The target is protein GrpE from Bryobacterales.

Target sequence: MQEEVKNPSGEGNVGVEERAADPVSRDDSVELTDPAGQLAAAVAGLERLQAENAEMQDRLLRRQAEFENFRKRVEREKVELLEYAGMEAARAILPIVDDFERALKAESADKEYARGMEMIHQHLIEALKKLGLEDIECEGRKFDPNLHHAVTRESSESAEEDMILEVYQKGYNFKGRLLRPAMVKVSVRS

Starting binder: MSRRESEEEQLRAFFRFLGRLFFDPDADFEEVLREARRFFEEYGADPKRIRAYLLAMVIAYEARQ

Modelled complex:
Amino acid sequence: MQEEVKNPSGEGNVGVEERAADPVSRDDSVELTDPAGQLAAAVAGLERLQAENAEMQDRLLRRQAEFENFRKRVEREKVELLEYAGMEAARAILPIVDDFERALKAESADKEYARGMEMIHQHLIEALKKLGLEDIECEGRKFDPNLHHAVTRESSESAEEDMILEVYQKGYNFKGRLLRPAMVKVSVRS
Amino acid sequence: MSRRESEEEQLRAFFRFLGRLFFDPDADFEEVLREARRFFEEYGADPKRIRAYLLAMVIAYEARQ
């Protein structure tokens, strides 16, 4: 059987009017070296310090929560930006990707620096691919005006007509839509 | 000539900021982004290009995680 919880009328305990918390209504200054008065003062001081400590800890916790809410808001805004402007973000970044690739092709006396750039470039490309960036295939492919822009045309005895001979600038799709055509050289017969 | 040199300097700074994000385990992502933004703004970089650098840093860092 359930134990009955005594729910006494709280009014019955109200009679504890020991708010004689004014025991010091009697002035203890008459006994300047009163040990009981010194103890009471020390206890009051301890209680005050404990209250101050608790308040400081509460402020610290509140500040920590505010920081975490700020971090969450920034992350949400970043995700929303990428979702709404993913294609535009990728388009805006392409000049930086081109700069990286140009720098990687340049001779460098500092091979450690060049290797670091190559690693960072690869991570950036993989990140863009996760967002939806897609390479436009060019090598060994037939020219497609929907994907490629023929900058030059050159006669070739060994290649079929309209084959891509060289890539001058890489092109990209983003989630199946053309972001930038590839700039290529194509073959012609004659 | 100062235009080409300006873009190369911006790229070198961008690489250094990315290096801190990838190779310094104690780097604070938000602090590095704020430092990068301040650097490029004080450098006088084009605002559109600043945004592109910062977006690239976010994307690259997230992919590494």

All structures and binding effects here are computed predictions, and none has been measured.

Problem: The binder's Phe14, in helix 1, rests on the target's Ile96 and Phe100, while Glu62, in helix 3, has no steady contact. What is the expected effect of Phe14Tyr/Glu62Ile on binding?

Solution: It is expected to diminish binding greatly, and no reliable pose emerges. Tyrosine may bury a hydroxyl against nonpolar side chains, though either swap could be responsible.

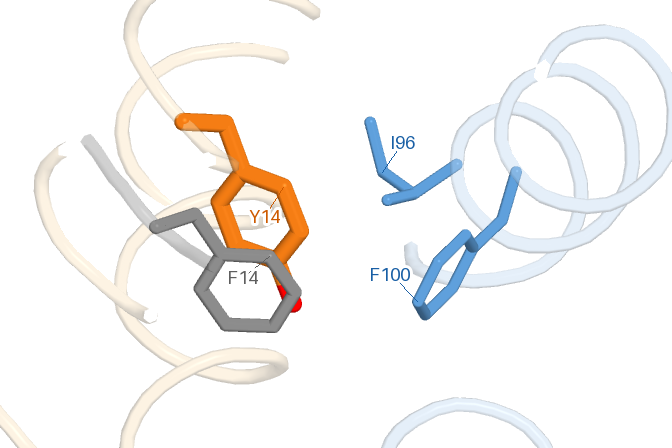
Phe14Tyr beside the target's Ile96 and Phe100, with the old side chain gray, the new one orange and target residues blue. These views use one predicted model apiece and draw its polar contacts as dashes; only those that persist from model to model count as bonds in the text.

Problem: The binder's Arg4 and Gln10, in helix 1, make no lasting contact with the target. Is Arg4Glu/Gln10Glu positive, negative or null for affinity?

Solution: Positive, the prediction says, and this mutant becomes the parent. Neither glutamate engages the target, yet the binder's Arg12, Phe22 and Phe23 gain contacts with target Tyr113, Leu124 and His123, respectively. Added negative charge near the helix's start may stabilize it, an indirect effect at best.

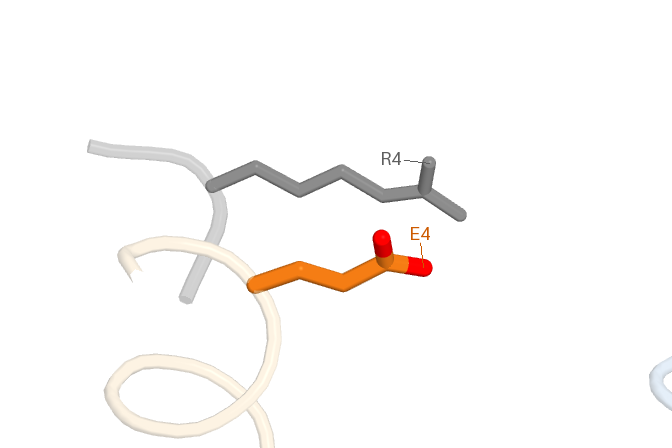
Arg4Glu, with no target residue near enough to draw.

Problem: The binder's Glu8 has no steady partner, and Ala56, in helix 3, sits against target Ile93. Does Glu8Ala/Ala56Leu give the target a stronger partner than the parent?

Solution: No, a weaker one is predicted. Ala8 stays clear, while Leu56 reaches target Ile93, Ile96 and Leu124. The binder shifts, and its Arg12 and Phe15 leave target Tyr113. Added bulk may trade one set of contacts for another.

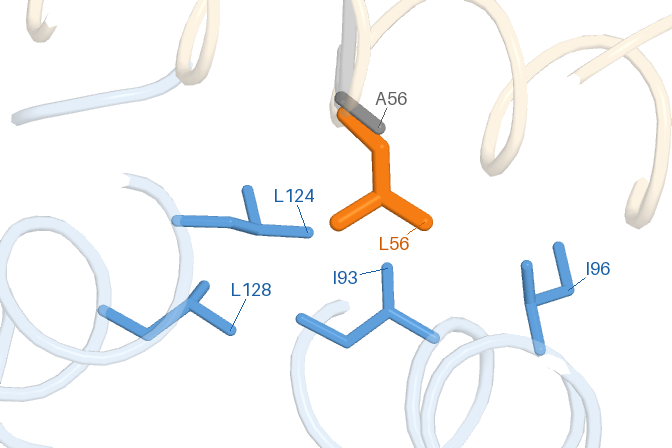
Ala56Leu near target Ile93, Ile96, Leu124 and Leu128, with the old binder overlaid on the new pose.

Problem: The parent still has Ala56 against target Ile93 and an unengaged Glu62. After Ala56Leu/Glu62Met, how well does it bind?

Solution: About as well as before, by prediction, so the parent stays. Leu56 makes the same three contacts and Met62 grazes target Leu131, but the binder's Ala63 loses a backbone hydrogen bond to target Lys130. Leucine evidently can fit here, without obvious benefit.

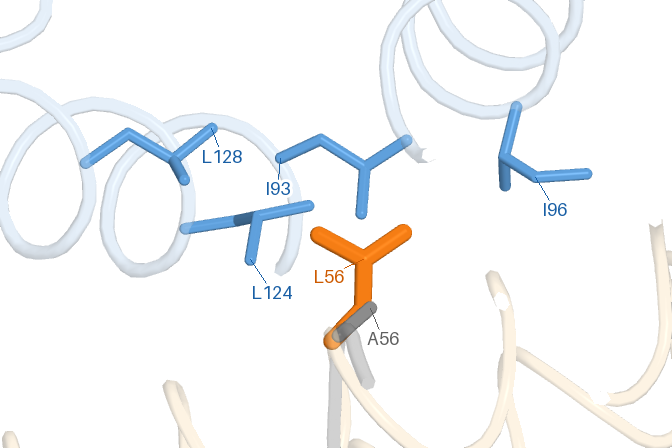
Ala56Leu amid target Ile93, Ile96, Leu124 and Leu128.

Problem: The binder's Phe14 and Ala56 cover target Ile96, Phe100 and Ile93 between them. Does Phe14Tyr/Ala56Leu raise, lower or preserve binding?

Solution: It lowers predicted binding sharply. Leu56 finds its usual partners, but Tyr14 keeps only Phe100, and the binder moves toward target Phe67, Phe70 and Val74. Both Tyr14 mutants fare badly, which casts suspicion on the hydroxyl.

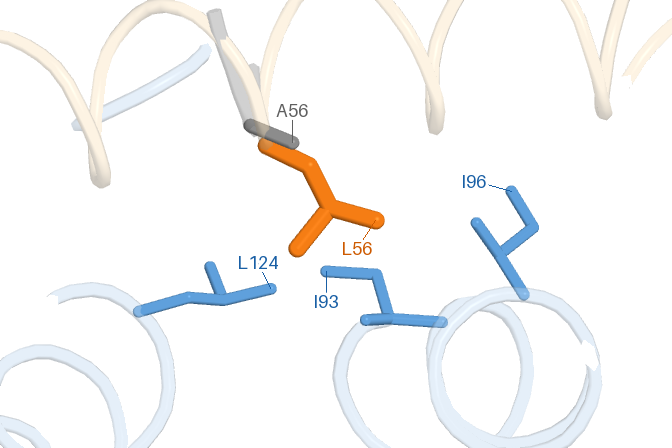
Ala56Leu by target Ile93, Ile96 and Leu124, with the old binder overlaid on the new pose.

Problem: The binder's Phe23, in helix 1, lies on target Met119 and His123, and Arg49, in helix 3, forms a salt bridge with target Asp99. What should Phe23Ser/Arg49Tyr do to binding?

Solution: It is expected to weaken binding severely, with no dependable pose. Serine offers little packing surface and tyrosine has no positive charge, so two attachments probably go at once.

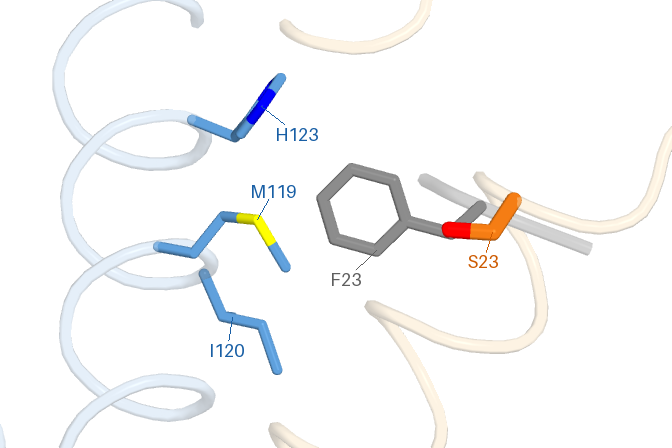
Phe23Ser placed on the parent's pose, near target Met119, Ile120 and His123.

Problem: The binder's Arg12 leans on target Tyr113. Its Ala63, late in helix 3, touches target Ala127 and makes the backbone hydrogen bond to Lys130. How does Arg12Ile/Ala63Glu rate for affinity?

Solution: Strongly negative, most likely, and the model cannot place the binder with confidence. Isoleucine lacks arginine's reach and charge, while glutamate may be unwelcome near target Ala127 and Glu126.

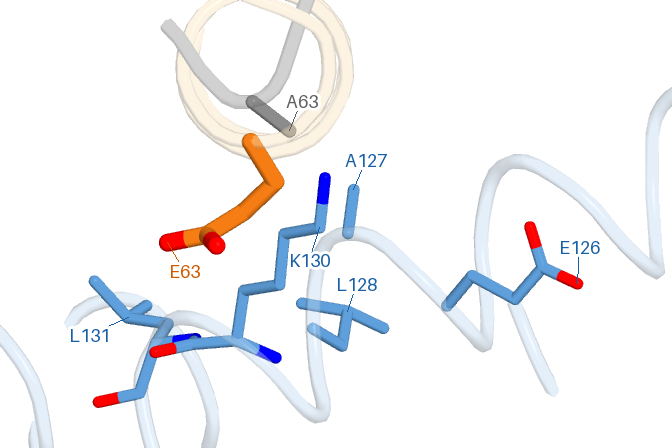
Ala63Glu placed on the parent's pose, near target Glu126, Ala127, Lys130 and Leu131.

Problem: In helix 3, the binder's Ala52 meets target Ile96, and Ala60 just brushes target Ala127. Does Ala52Leu/Ala60Ile make a stronger partner?

Solution: No, a far weaker one is predicted, without a trustworthy pose. The alanines probably let the helix approach closely, and one or both larger side chains may hold it off.

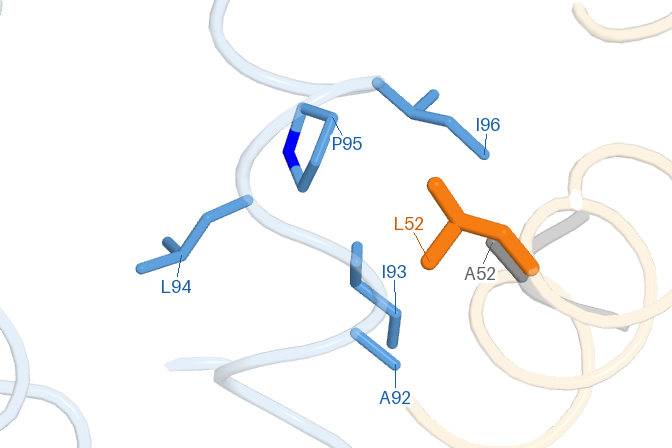
Ala52Leu placed on the parent's pose, near target Ala92, Ile93, Pro95 and Ile96.

Problem: In helix 1, the binder's Phe14 contacts target Ile96 and Phe100, and Phe22 contacts target Ile120, His123 and Leu124. How well does the Phe14Ile/Phe22Tyr mutant bind?

Solution: Much less well than the parent, the model suggests. Ile14 holds no steady contact. Tyr22 retains Ile120 and His123 and hydrogen-bonds to the latter's backbone, but loses Leu124. The new bond apparently cannot repay the lost packing.

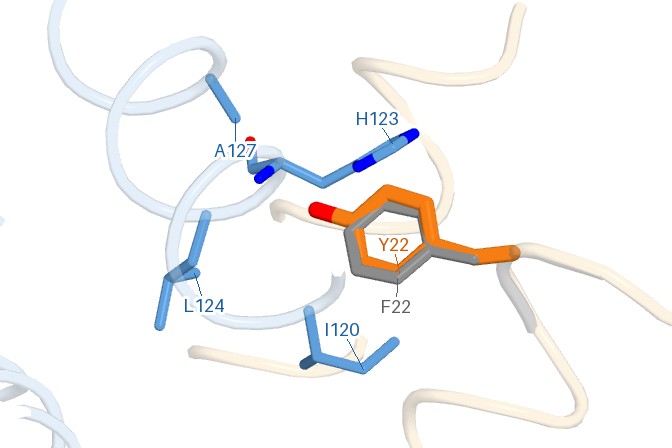
Phe22Tyr near target Ile120, His123 and Leu124, with the old binder overlaid on the new pose.

Problem: The binder's Arg12 rests on target Tyr113, and Ala60 lightly touches target Ala127. Is binding raised, lowered or preserved by Arg12Ala/Ala60Leu?

Solution: It is lowered greatly in the prediction. Ala12 hardly reaches Tyr113. Leu60 settles on target His123 and Leu124, while the binder's Phe22 loses target Ile120 and Leu124. The leucine may be crowding out an existing anchor.

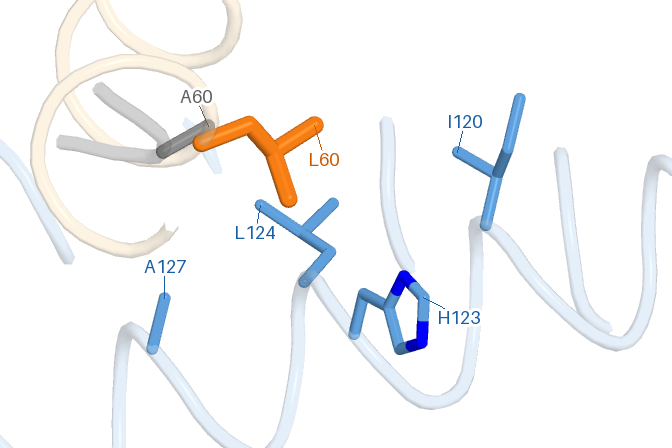
Ala60Leu beside target Ile120, His123, Leu124 and Ala127.

Problem: The binder's Phe23 covers target Met119 and His123, and Arg49 pairs with target Asp99. What effect is expected from Phe23Tyr/Arg49Lys?

Solution: Essentially none is expected, and the parent is kept. Tyr23 lies on target Ile120 and His123, and Lys49 maintains the salt bridge. Preserving the ring and the charge seems sufficient.

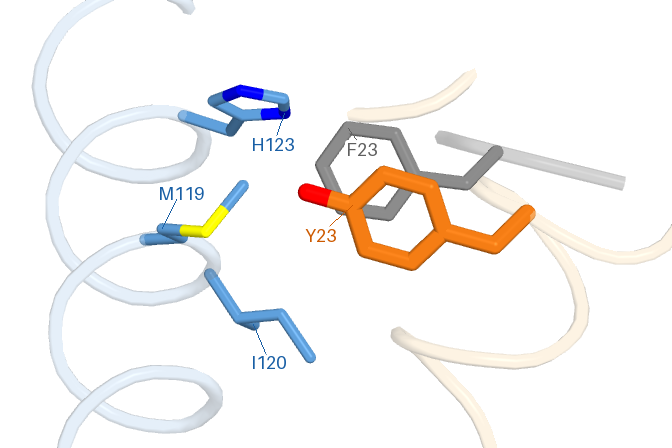
Phe23Tyr near target Met119, Ile120 and His123.

Problem: In helix 1, the binder's Phe15 nestles among target Phe100, Tyr113 and Met117, and Phe22 against target Ile120, His123 and Leu124. Is Phe15Trp/Phe22Arg positive, negative or null?

Solution: Very negative, most likely, as no convincing complex is predicted. Tryptophan may overfill its site, and arginine would bring charge onto a largely nonpolar patch.

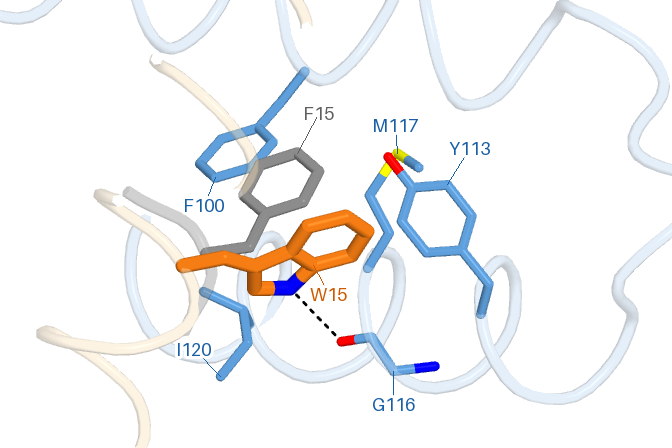
Phe15Trp with target Phe100, Tyr113, Met117 and Ile120.

Problem: The binder's Phe23 touches target Met119 and His123, and Ala63 meets target Ala127 and Lys130. Does the target gain a stronger partner from Phe23Val/Ala63Gln?

Solution: No, the model gives it a much weaker one. Gln63 keeps the existing contacts and adds packing against Lys130, but Val23 loses steady contact, and the binder's Phe22 leaves target Leu124. Valine is probably too short to replace the ring.

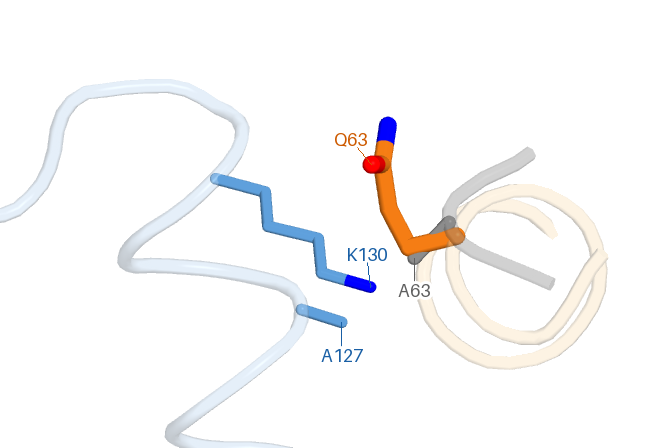
Ala63Gln next to target Ala127 and Lys130.

Problem: In helix 3, the binder's Tyr53 lies against target Ile96, and Ala56 against target Ile93. After Tyr53Met/Ala56Leu, how well does it bind?

Solution: Far less well, according to the prediction. Met53 keeps Ile96 and Leu56 again adds Ile96 and Leu124, but the binder shifts, breaking contacts with target Tyr113 and Phe100. Since Leu56 is tolerated alongside Met62, losing the tyrosine ring may contribute.

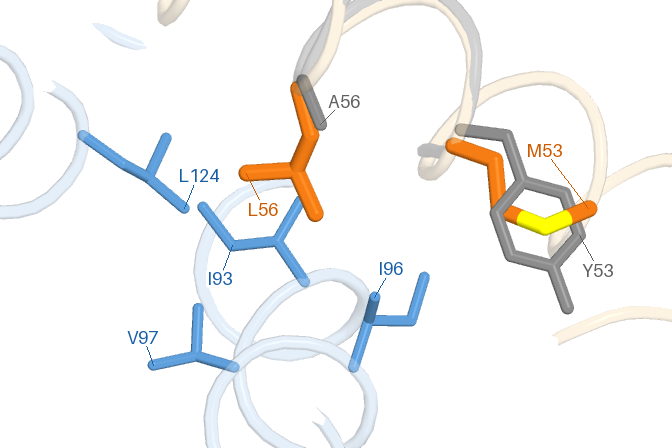
Tyr53Met/Ala56Leu near target Ile93, Ile96, Val97 and Leu124, with the old binder overlaid on the new pose.

Problem: The binder's Phe14 sits on target Ile96 and Phe100, and Phe15 on target Phe100, Tyr113 and Met117. Does Phe14Leu/Phe15Thr raise, lower or preserve binding?

Solution: It raises predicted binding, and the mutant becomes the parent. Leu14 only skims Ile96 and Phe100, Thr15 meets target Tyr113 and Ile120, and the binder's Leu18 now reaches Phe100. Smaller side chains may let helix 1 seat more comfortably, though neither swap is tested alone.

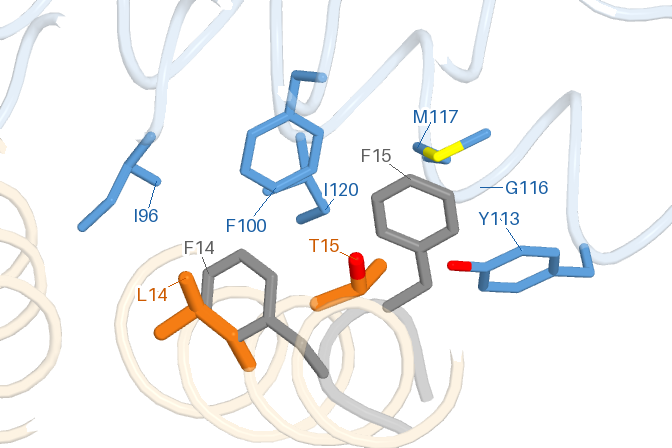
Phe14Leu/Phe15Thr among target Ile96, Phe100, Tyr113, Met117 and Ile120.

The best design overall carries Arg4Glu/Gln10Glu/Phe14Leu/Phe15Thr and has a confidently predicted interface.

Final binder: MSREESEEEELRALTRFLGRLFFDPDADFEEVLREARRFFEEYGADPKRIRAYLLAMVIAYEARQ

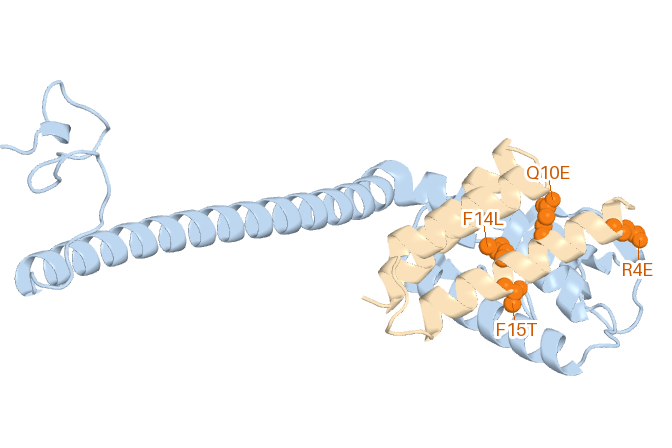
The final complex, with the target pale blue, the binder pale orange and the changed side chains as orange spheres.

The predictions favor a binder that covers the target's nonpolar helical surface without crowding it. In binder helix 1, Leu11 and Leu18 supply aliphatic packing on target Phe100, Thr15 meets target Tyr113 and Ile120, and rings at 22 and 23 cover the target from Met119 to Leu124. Leu14 with Thr15 is preferred to two phenylalanines, and glutamates at 4 and 10 are favored as a pair, away from the interface.

In binder helix 3, Tyr53, Leu55 and Ile59 provide the bulk against target Ile96, Ile93 and Leu131, with alanines at 52, 56, 60 and 63 allowing close approach. Positive charge suits two sites: binder Arg12 pairs with target Asp110 while resting on Tyr113, and arginine or lysine at 49 pairs with target Asp99.

With the caution that every swap comes paired with another, the predictions argue against tyrosine or isoleucine at binder position 14, replacing Arg12 or Phe22, losing the ring at 23 or 53, and enlarging the helix 3 alanines merely to add contacts.